Substitutions in a minibinder against an Umezawaea PLAT domain protein

The starting design was a 64-residue, three-helix minibinder that laid its first helix across the strands of a PLAT domain-containing protein from Umezawaea. Every structure and outcome here was computed, and none was confirmed by experiment.

Target sequence: MQRSRLAAVALGPLCAMTMTGTAAAAADSGRSAPVRVDIEPGRGIVVTPDDYWYIRGTFSFTVSVTDVGEDNDENLFAFVSVPDEIRMVGYEGERWECAAVEGGVDCSNPDLVVPGEAWPLLTITATGTGYVQDTLDVHAIADSDEWTQTGTPFVYDTSS

Starting binder: MKGEYVRVLALILREARKMGTLDDAIEYLRNKYKEKLKEIGDEEVFEKYVKIAKEDYKEFEKKR

Backbone model:
Amino acid sequence: MQRSRLAAVALGPLCAMTMTGTAAAAADSGRSAPVRVDIEPGRGIVVTPDDYWYIRGTFSFTVSVTDVGEDNDENLFAFVSVPDEIRMVGYEGERWECAAVEGGVDCSNPDLVVPGEAWPLLTITATGTGYVQDTLDVHAIADSDEWTQTGTPFVYDTSS
Amino acid sequence: MKGEYVRVLALILREARKMGTLDDAIEYLRNKYKEKLKEIGDEEVFEKYVKIAKEDYKEFEKKR
Repeated sequence: MQRSRLAAVALGPLCAMTMTGTAAAAADSGRSAPVRVDIEPGRGIVVTPDDYWYIRGTFSFTVSVTDVGEDNDENLFAFVSVPDEIRMVGYEGERWECAAVEGGVDCSNPDLVVPGEAWPLLTITATGTGYVQDTLDVHAIADSDEWTQTGTPFVYDTSS
Repeated sequence: MKGEYVRVLALILREARKMGTLDDAIEYLRNKYKEKLKEIGDEEVFEKYVKIAKEDYKEFEKKR
């Protein structure tokens, strides 16, 4: 049984994870989620010495999802979770379909990948208003049916 | 269907971080989603994720 829920549920002590503690443990203990999501800053993002993203205008970032399980996987769904001050203005990626929804961006990619392979890279372009200090999170699940997530702290600070 | 799971879980977890309690976040989102569930027909999925989030949160609290 995989663990991918830590960061979002664990308040403070991070108590969940790196692991994942839901009752099911014993059956499949010790293995990680079958997909791994990674995000990287793009244009318009300054990464501070404290490793948060500082953003003042239109910005972009990439989402990479990799099959790290033992089997082929397919039909990836990724949800980009952002606070209300942030909205998507565009996206790029082979066979990705994204739509803005409440709370963020719904994205899907139907591709089949093999272990070790990543789905095509997704680039999101977004912008915001006002000031917000929060996290930008990406949650992912494919047909292997175990979710995972990653996130980064950021500050959005428009100068107008 | 599985996209709905991930989105609902993400919404619950972000709101809980803002409100400071999981129960308040769930109730807020339940009321908010009541209107949207007519459109997507997925009330059972929401309640399933509420159970999962509560179990994860409860296990976390026990380890303090």

Along helix 1, the binder's V6, L9 and A10 covered a largely aromatic patch made of target F77, F79, H139, I141 and W147. Charges flanked it: binder K2 paired with target D143 at one end, and binder R14 and R17 with target D134 and D137 at the other. Binder R7 reached target D106, while K32 and K36 on helix 2 both met target E102. On helix 3, F60 rested against target L11 and C15. Each design was compared with its parent sequence, the best one found up to that point.

Given V6L/D56E, binding was expected to be essentially unaltered. The leucine kept the valine's contacts and added target A78, A140 and W147, while the glutamate on helix 3 only grazed the target. The binder shifted and its R17 lost the salt bridge to target D134, so gains and losses may have cancelled. Neither substitution was kept.

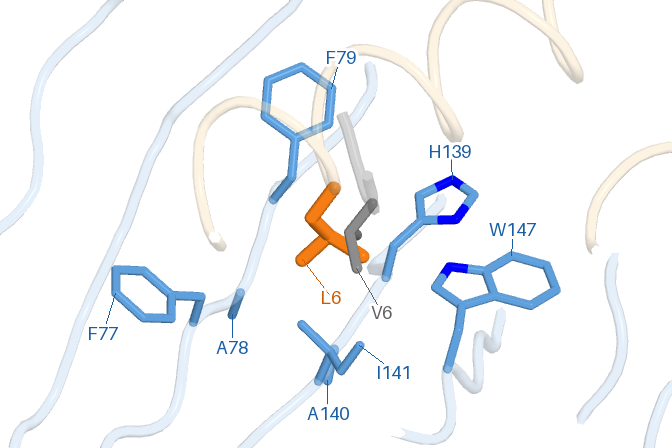
V6L beside target F77, H139, I141 and W147, with the old side chain in gray, the new one in orange and target residues in blue. Each close-up shows one of several predicted models, with close polar atoms joined by dashes; some don't hold up in repeat predictions, and the text doesn't count them.

The R14N/K18Y/F60Y design had lower predicted affinity than the parent sequence and was dropped. It could not be placed reliably on the target. Binder R14 had bridged target D134 and D137 and hydrogen-bonded to target S81 and T135. A short, neutral asparagine probably could not sustain that network, though the tyrosines may also have mattered.

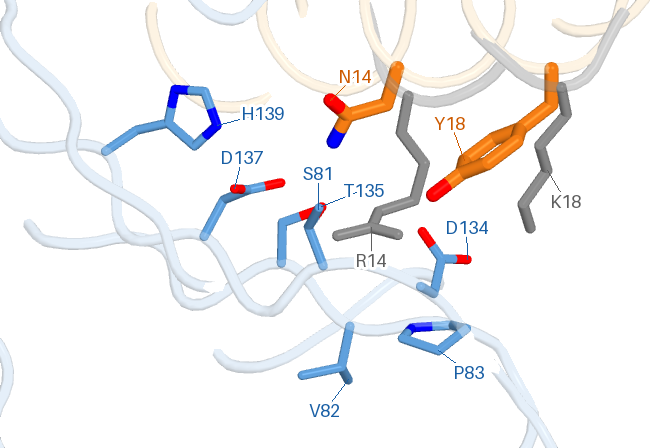
R14N and K18Y laid onto the earlier pose, near target S81, D134, T135 and D137.

When V6I/L11F/F60V was introduced, predicted binding held steady, and the parent sequence stayed. Binder V6 had sat in the aromatic patch, L11 at its margin, and F60 against the target's N-terminal segment. All three positions remained hydrophobic, which may explain the tolerance, but the new pose was too uncertain to read.

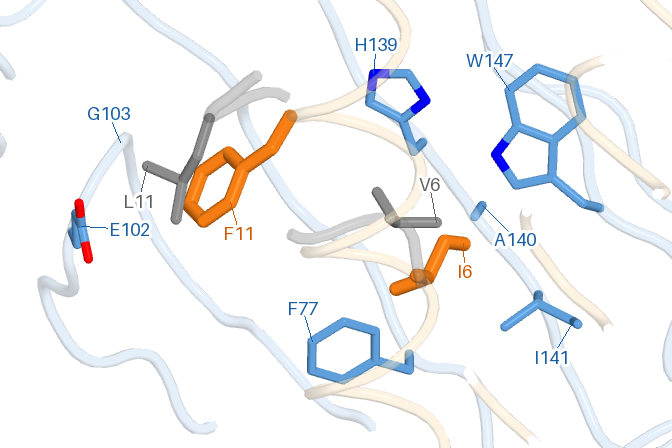
V6I and L11F with target F77, E102, G103, H139 and I141.

Under K2R/K36R, the modelled interaction was largely unaffected, and the pair was not retained. The lysines had paired with target D143 and E102, respectively. Arginine preserved the positive charge suited to those acids, although no dependable pose showed whether the salt bridges survived.

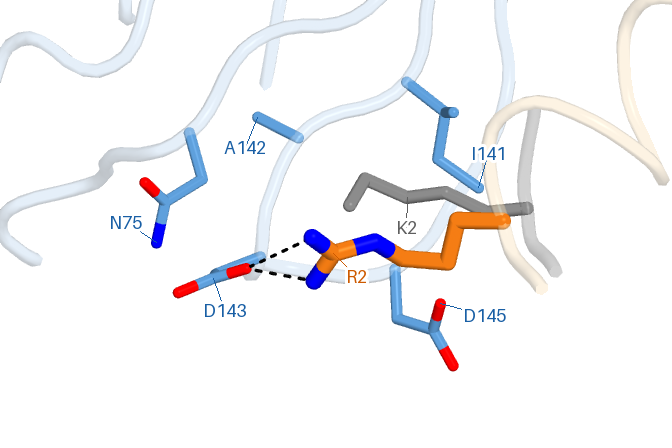
K2R near target N75, D143 and D145.

For the binder carrying G3F/L9N/R17I, predicted association was disfavored relative to the parent sequence, which was kept. The design put bulk beside target F77, made the residue facing target W147 polar, and removed an arginine that had bridged target D134 and D137. Any of these could have hurt, and the binder's placement was unresolved.

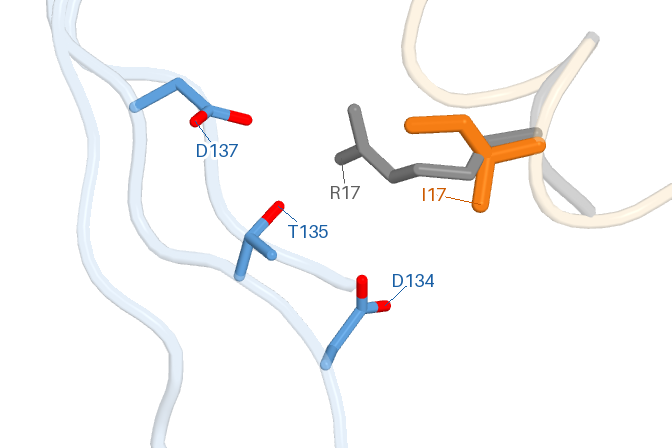
R17I with target D134, T135 and D137.

Next came L29A, which neither raised nor lowered the computed affinity appreciably and was not carried forward. The pose moved, but neither leucine nor alanine at this helix 2 position made lasting contact with the target.

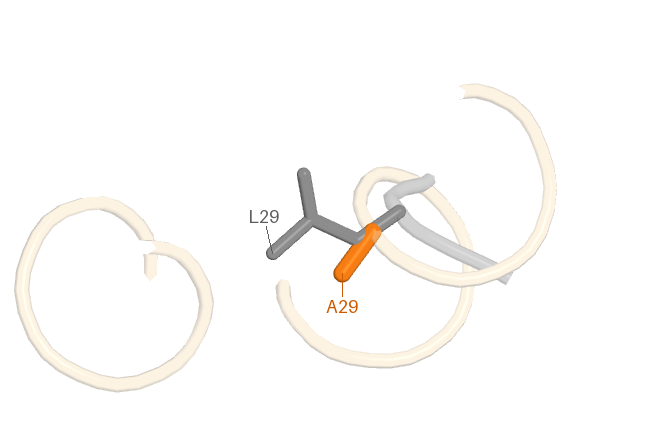
L29A, with the old binder laid onto the new pose and no target residue near enough to draw.

Given V6L/K58E, binding was expected to improve, and this became the parent sequence. The longer leucine added target A78, F79 and A140 to the valine's contacts, while binder position 58 stayed off the interface. As the pose adjusted, binder K2 gained a salt bridge to target D145, and binder R7 lost its bridge to target D106. Better filling of the patch was a plausible cause, but V6L had brought no net gain alongside D56E, so the accompanying substitutions seemed to matter too.

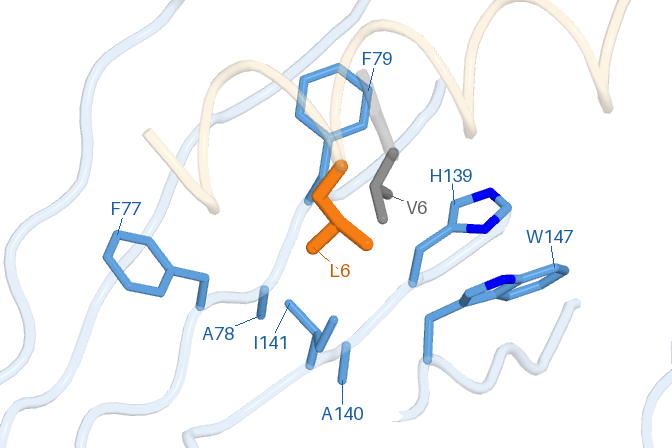
V6L among target F77, A78, F79, H139, A140 and I141.

The L6Y/A10N/K36E design had far lower predicted affinity and was discarded. With no trustworthy pose, only the old contacts offered clues. Binder L6 and A10 had fitted against target F79 and H139, where larger, more polar groups might sit poorly, and binder K36 had paired with target E102, which a glutamate would tend to repel.

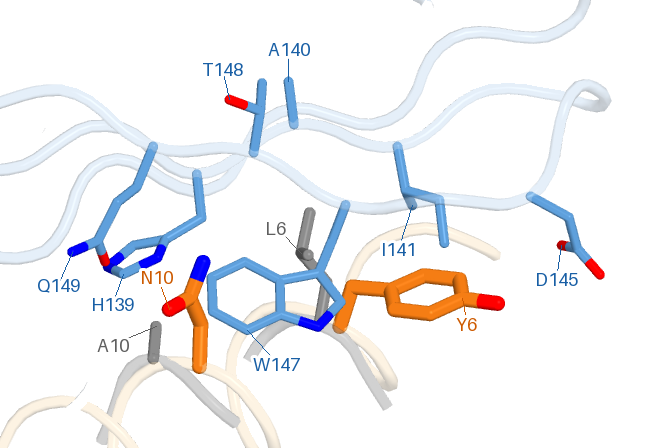
L6Y and A10N laid onto the earlier pose, near target H139, I141 and W147.

When R7L/R14K was introduced, predicted binding declined sharply, and the parent sequence stood. Binder R7 had lain against target F79 and hydrogen-bonded to the backbone of target E102, a bond that a leucine side chain cannot make. Lysine at binder position 14 kept the charge but lacked the branched guanidinium group that engaged several partners at once. Both explanations were inferences, since the pose was uncertain.

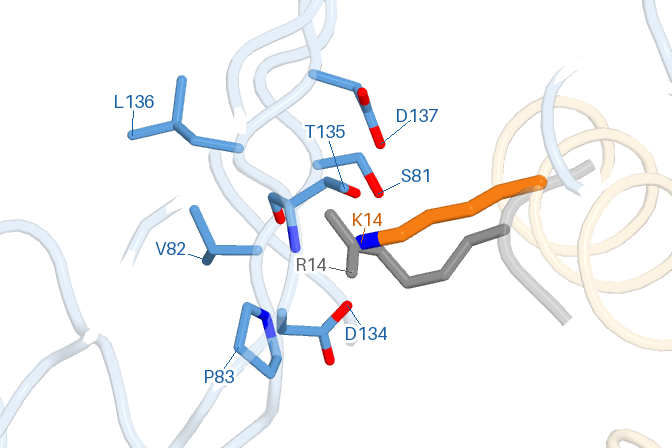
R14K laid onto the earlier pose, beside target S81, D134, T135 and D137.

Under Y49F, the modelled interaction was favored, and this design became the parent sequence. Neither ring at this helix 3 position was in steady contact with the target, so the contacts did not explain the gain. The pose did shift, perhaps because removing the hydroxyl altered packing between the helices.

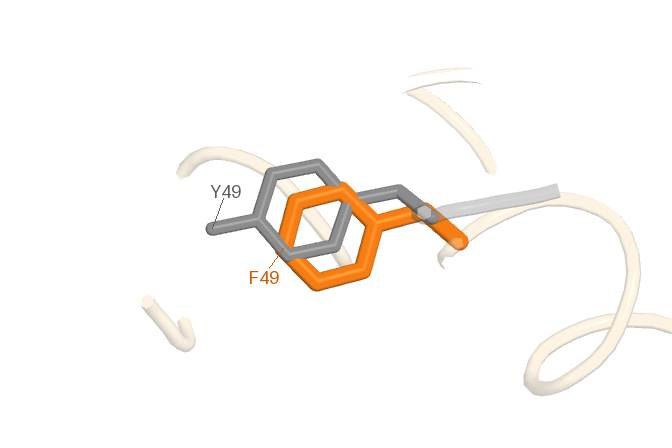
Y49F, with no target residue close enough to draw.

For the binder carrying D56E/R64K, predicted association was weaker than for the parent sequence, and both substitutions were left behind. The longer glutamate settled against target W147, while the lysine gave up a faint contact with target T22. The binder also moved, breaking the salt bridges from its K32 and K36 to target D84 and E102, which may have outweighed the added packing.

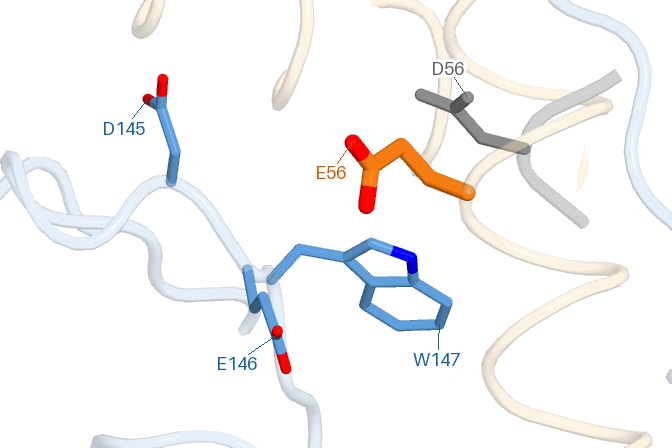
D56E beside target D145, E146 and W147.

Next came K32I/K51R/F60S, which greatly lowered the computed affinity and was set aside. Binder position 32 lost its salt bridge to target D84, position 51 remained out of contact, and serine lost the packing that binder F60 had by then made with target W147. Removing that aromatic contact was a plausible cost, though it was not tested separately.

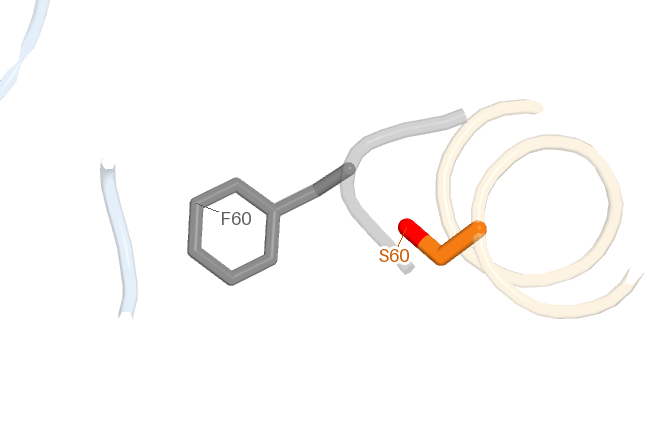
F60S, with the old binder laid onto the new pose and no target residue within drawing range.

Given Y57F, binding was expected to diminish, so the tyrosine stayed. Neither side chain held a stable contact with the target. Elsewhere, binder K32 switched from target D84 to E102, binder K36 lost its bridge to that glutamate, and binder R17 lost its packing against target T135. The effect was probably indirect.

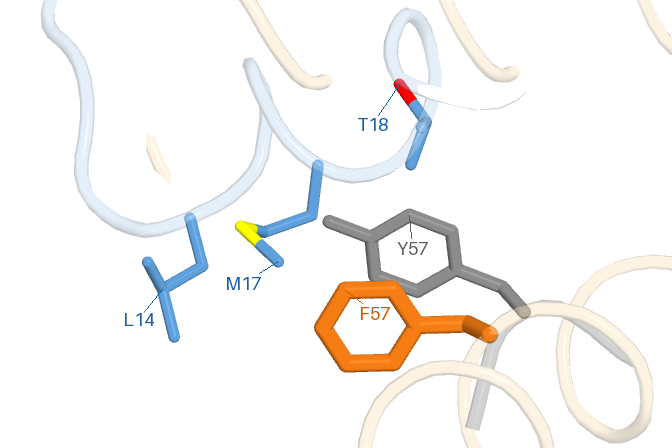
Y57F, with the old binder laid onto the new pose, near target L14, M17 and T18.

The G3R design had lower predicted affinity and did not replace the parent sequence. Where glycine had only brushed the surface, arginine lay against target F77, formed a salt bridge with target D106 and hydrogen-bonded to target S108. The pose shifted and binder K32 lost target D84, but the local chemistry looked favorable, and the contacts did not clearly account for the decline.

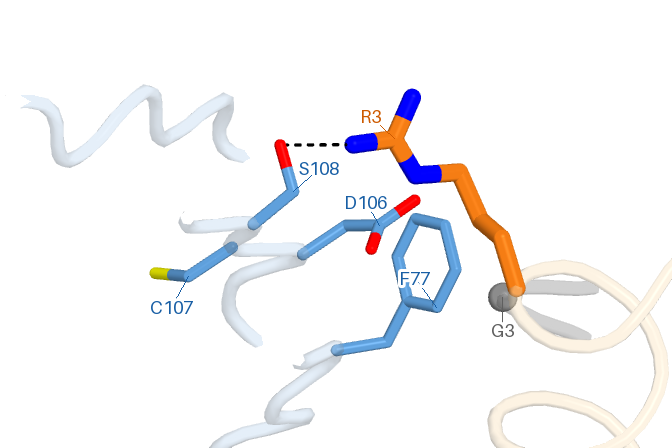
G3R with target F77, D106, C107 and S108.

When E39K was introduced, predicted binding fell steeply, and the substitution was dropped. This binder loop position made no steady target contact with either charge. In the shifted pose, binder D56 gained a salt bridge to target R31, but binder K36 lost its bridge to target E102 and binder R17 its packing on target T135. The charge reversal may have disturbed the loop and the neighboring end of helix 2.

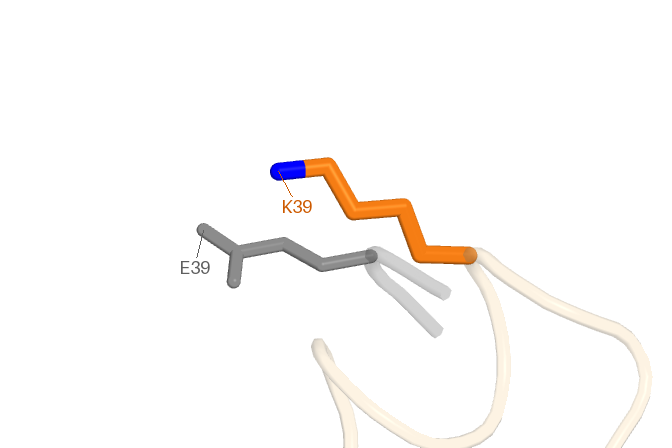
E39K, with no target residue near enough to show.

Under G3R/K32I/K38P, the modelled interaction was strongly favored, and all three substitutions were kept. Binder R3 again engaged target F77, D106 and S108, the isoleucine gave up the bridge to target D84, and the loop proline, like the lysine before it, stayed off the interface. Binder D56 also settled against target W147. Since G3R alone had made the same contacts and fared worse, the gain apparently depended on one or both companions. Proline might have stiffened the loop, but no design isolated that effect.

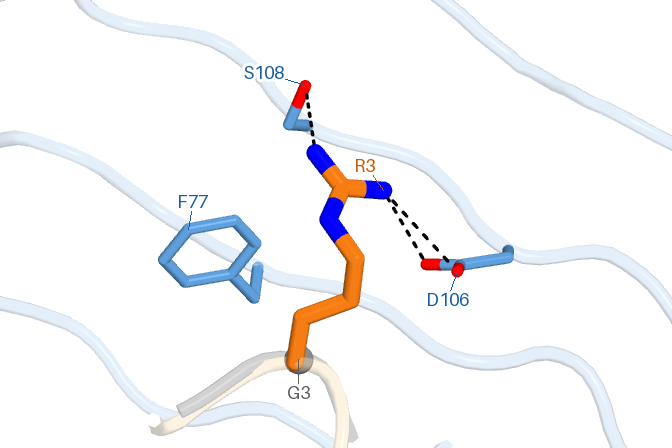
G3R beside target F77, D106 and S108.

For the binder carrying L6Y, predicted association was strongly disfavored, and leucine was retained. Tyrosine kept target I141 and reached W147 but lost target F77, A78, F79, H139 and A140. The binder shifted, and its R3 lost the hydrogen bond to target S108. The ring was probably too large or too polar for the leucine's site, which could also help explain the earlier result with L6Y/A10N/K36E.

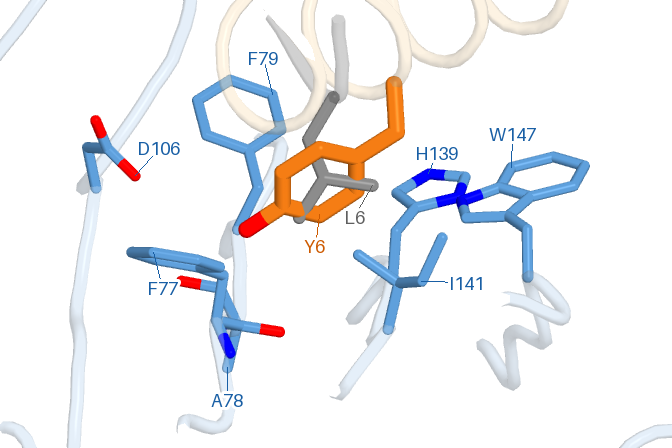
L6Y with target F77, F79, H139, I141 and W147.

The best design overall carried G3R/V6L/K32I/K38P/Y49F/K58E. It was predicted to bind far better than the starting design, with a confidently modelled interface.

Final binder: MKREYLRVLALILREARKMGTLDDAIEYLRNIYKEKLPEIGDEEVFEKFVKIAKEDYEEFEKKR

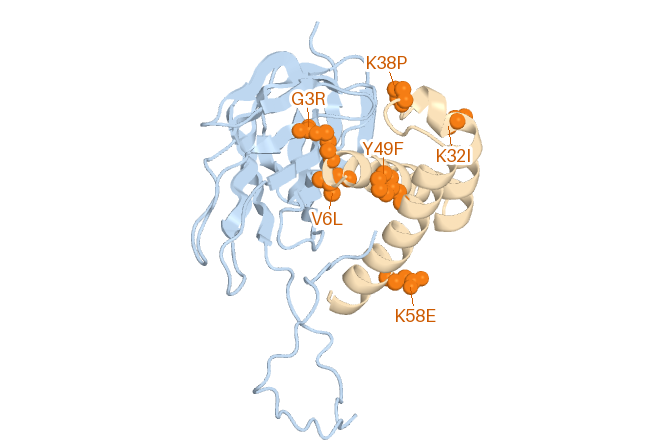
The final complex, with the target in pale blue, the binder in pale orange and side chains that differ from the start as orange spheres.

The predictions favored a binder helix with a hydrophobic middle and positive charges at both ends. In the middle, that meant leucine at position 6 and a small alanine at 10 over the patch around target F79 and H139, with binder L9, L13, D56 and F60 gathered around target W147. At one end, binder K2 and R3 met target D145 and D106, although R3 was favored only together with I32 and P38. At the other, binder R14 and R17 paired with target D134 and D137. Beyond that helix, the predictions favored keeping binder K36 paired with target E102 and, away from the interface, phenylalanine at binder position 49.

The clearest things to avoid in the binder were tyrosine at 6, lysine at 39 and phenylalanine at 57, each of which lowered predicted affinity on its own. Designs that replaced R14 or R17, put asparagine at 9 or 10, or cut F60 down to serine were also disfavored, though those substitutions were only seen in combination with others.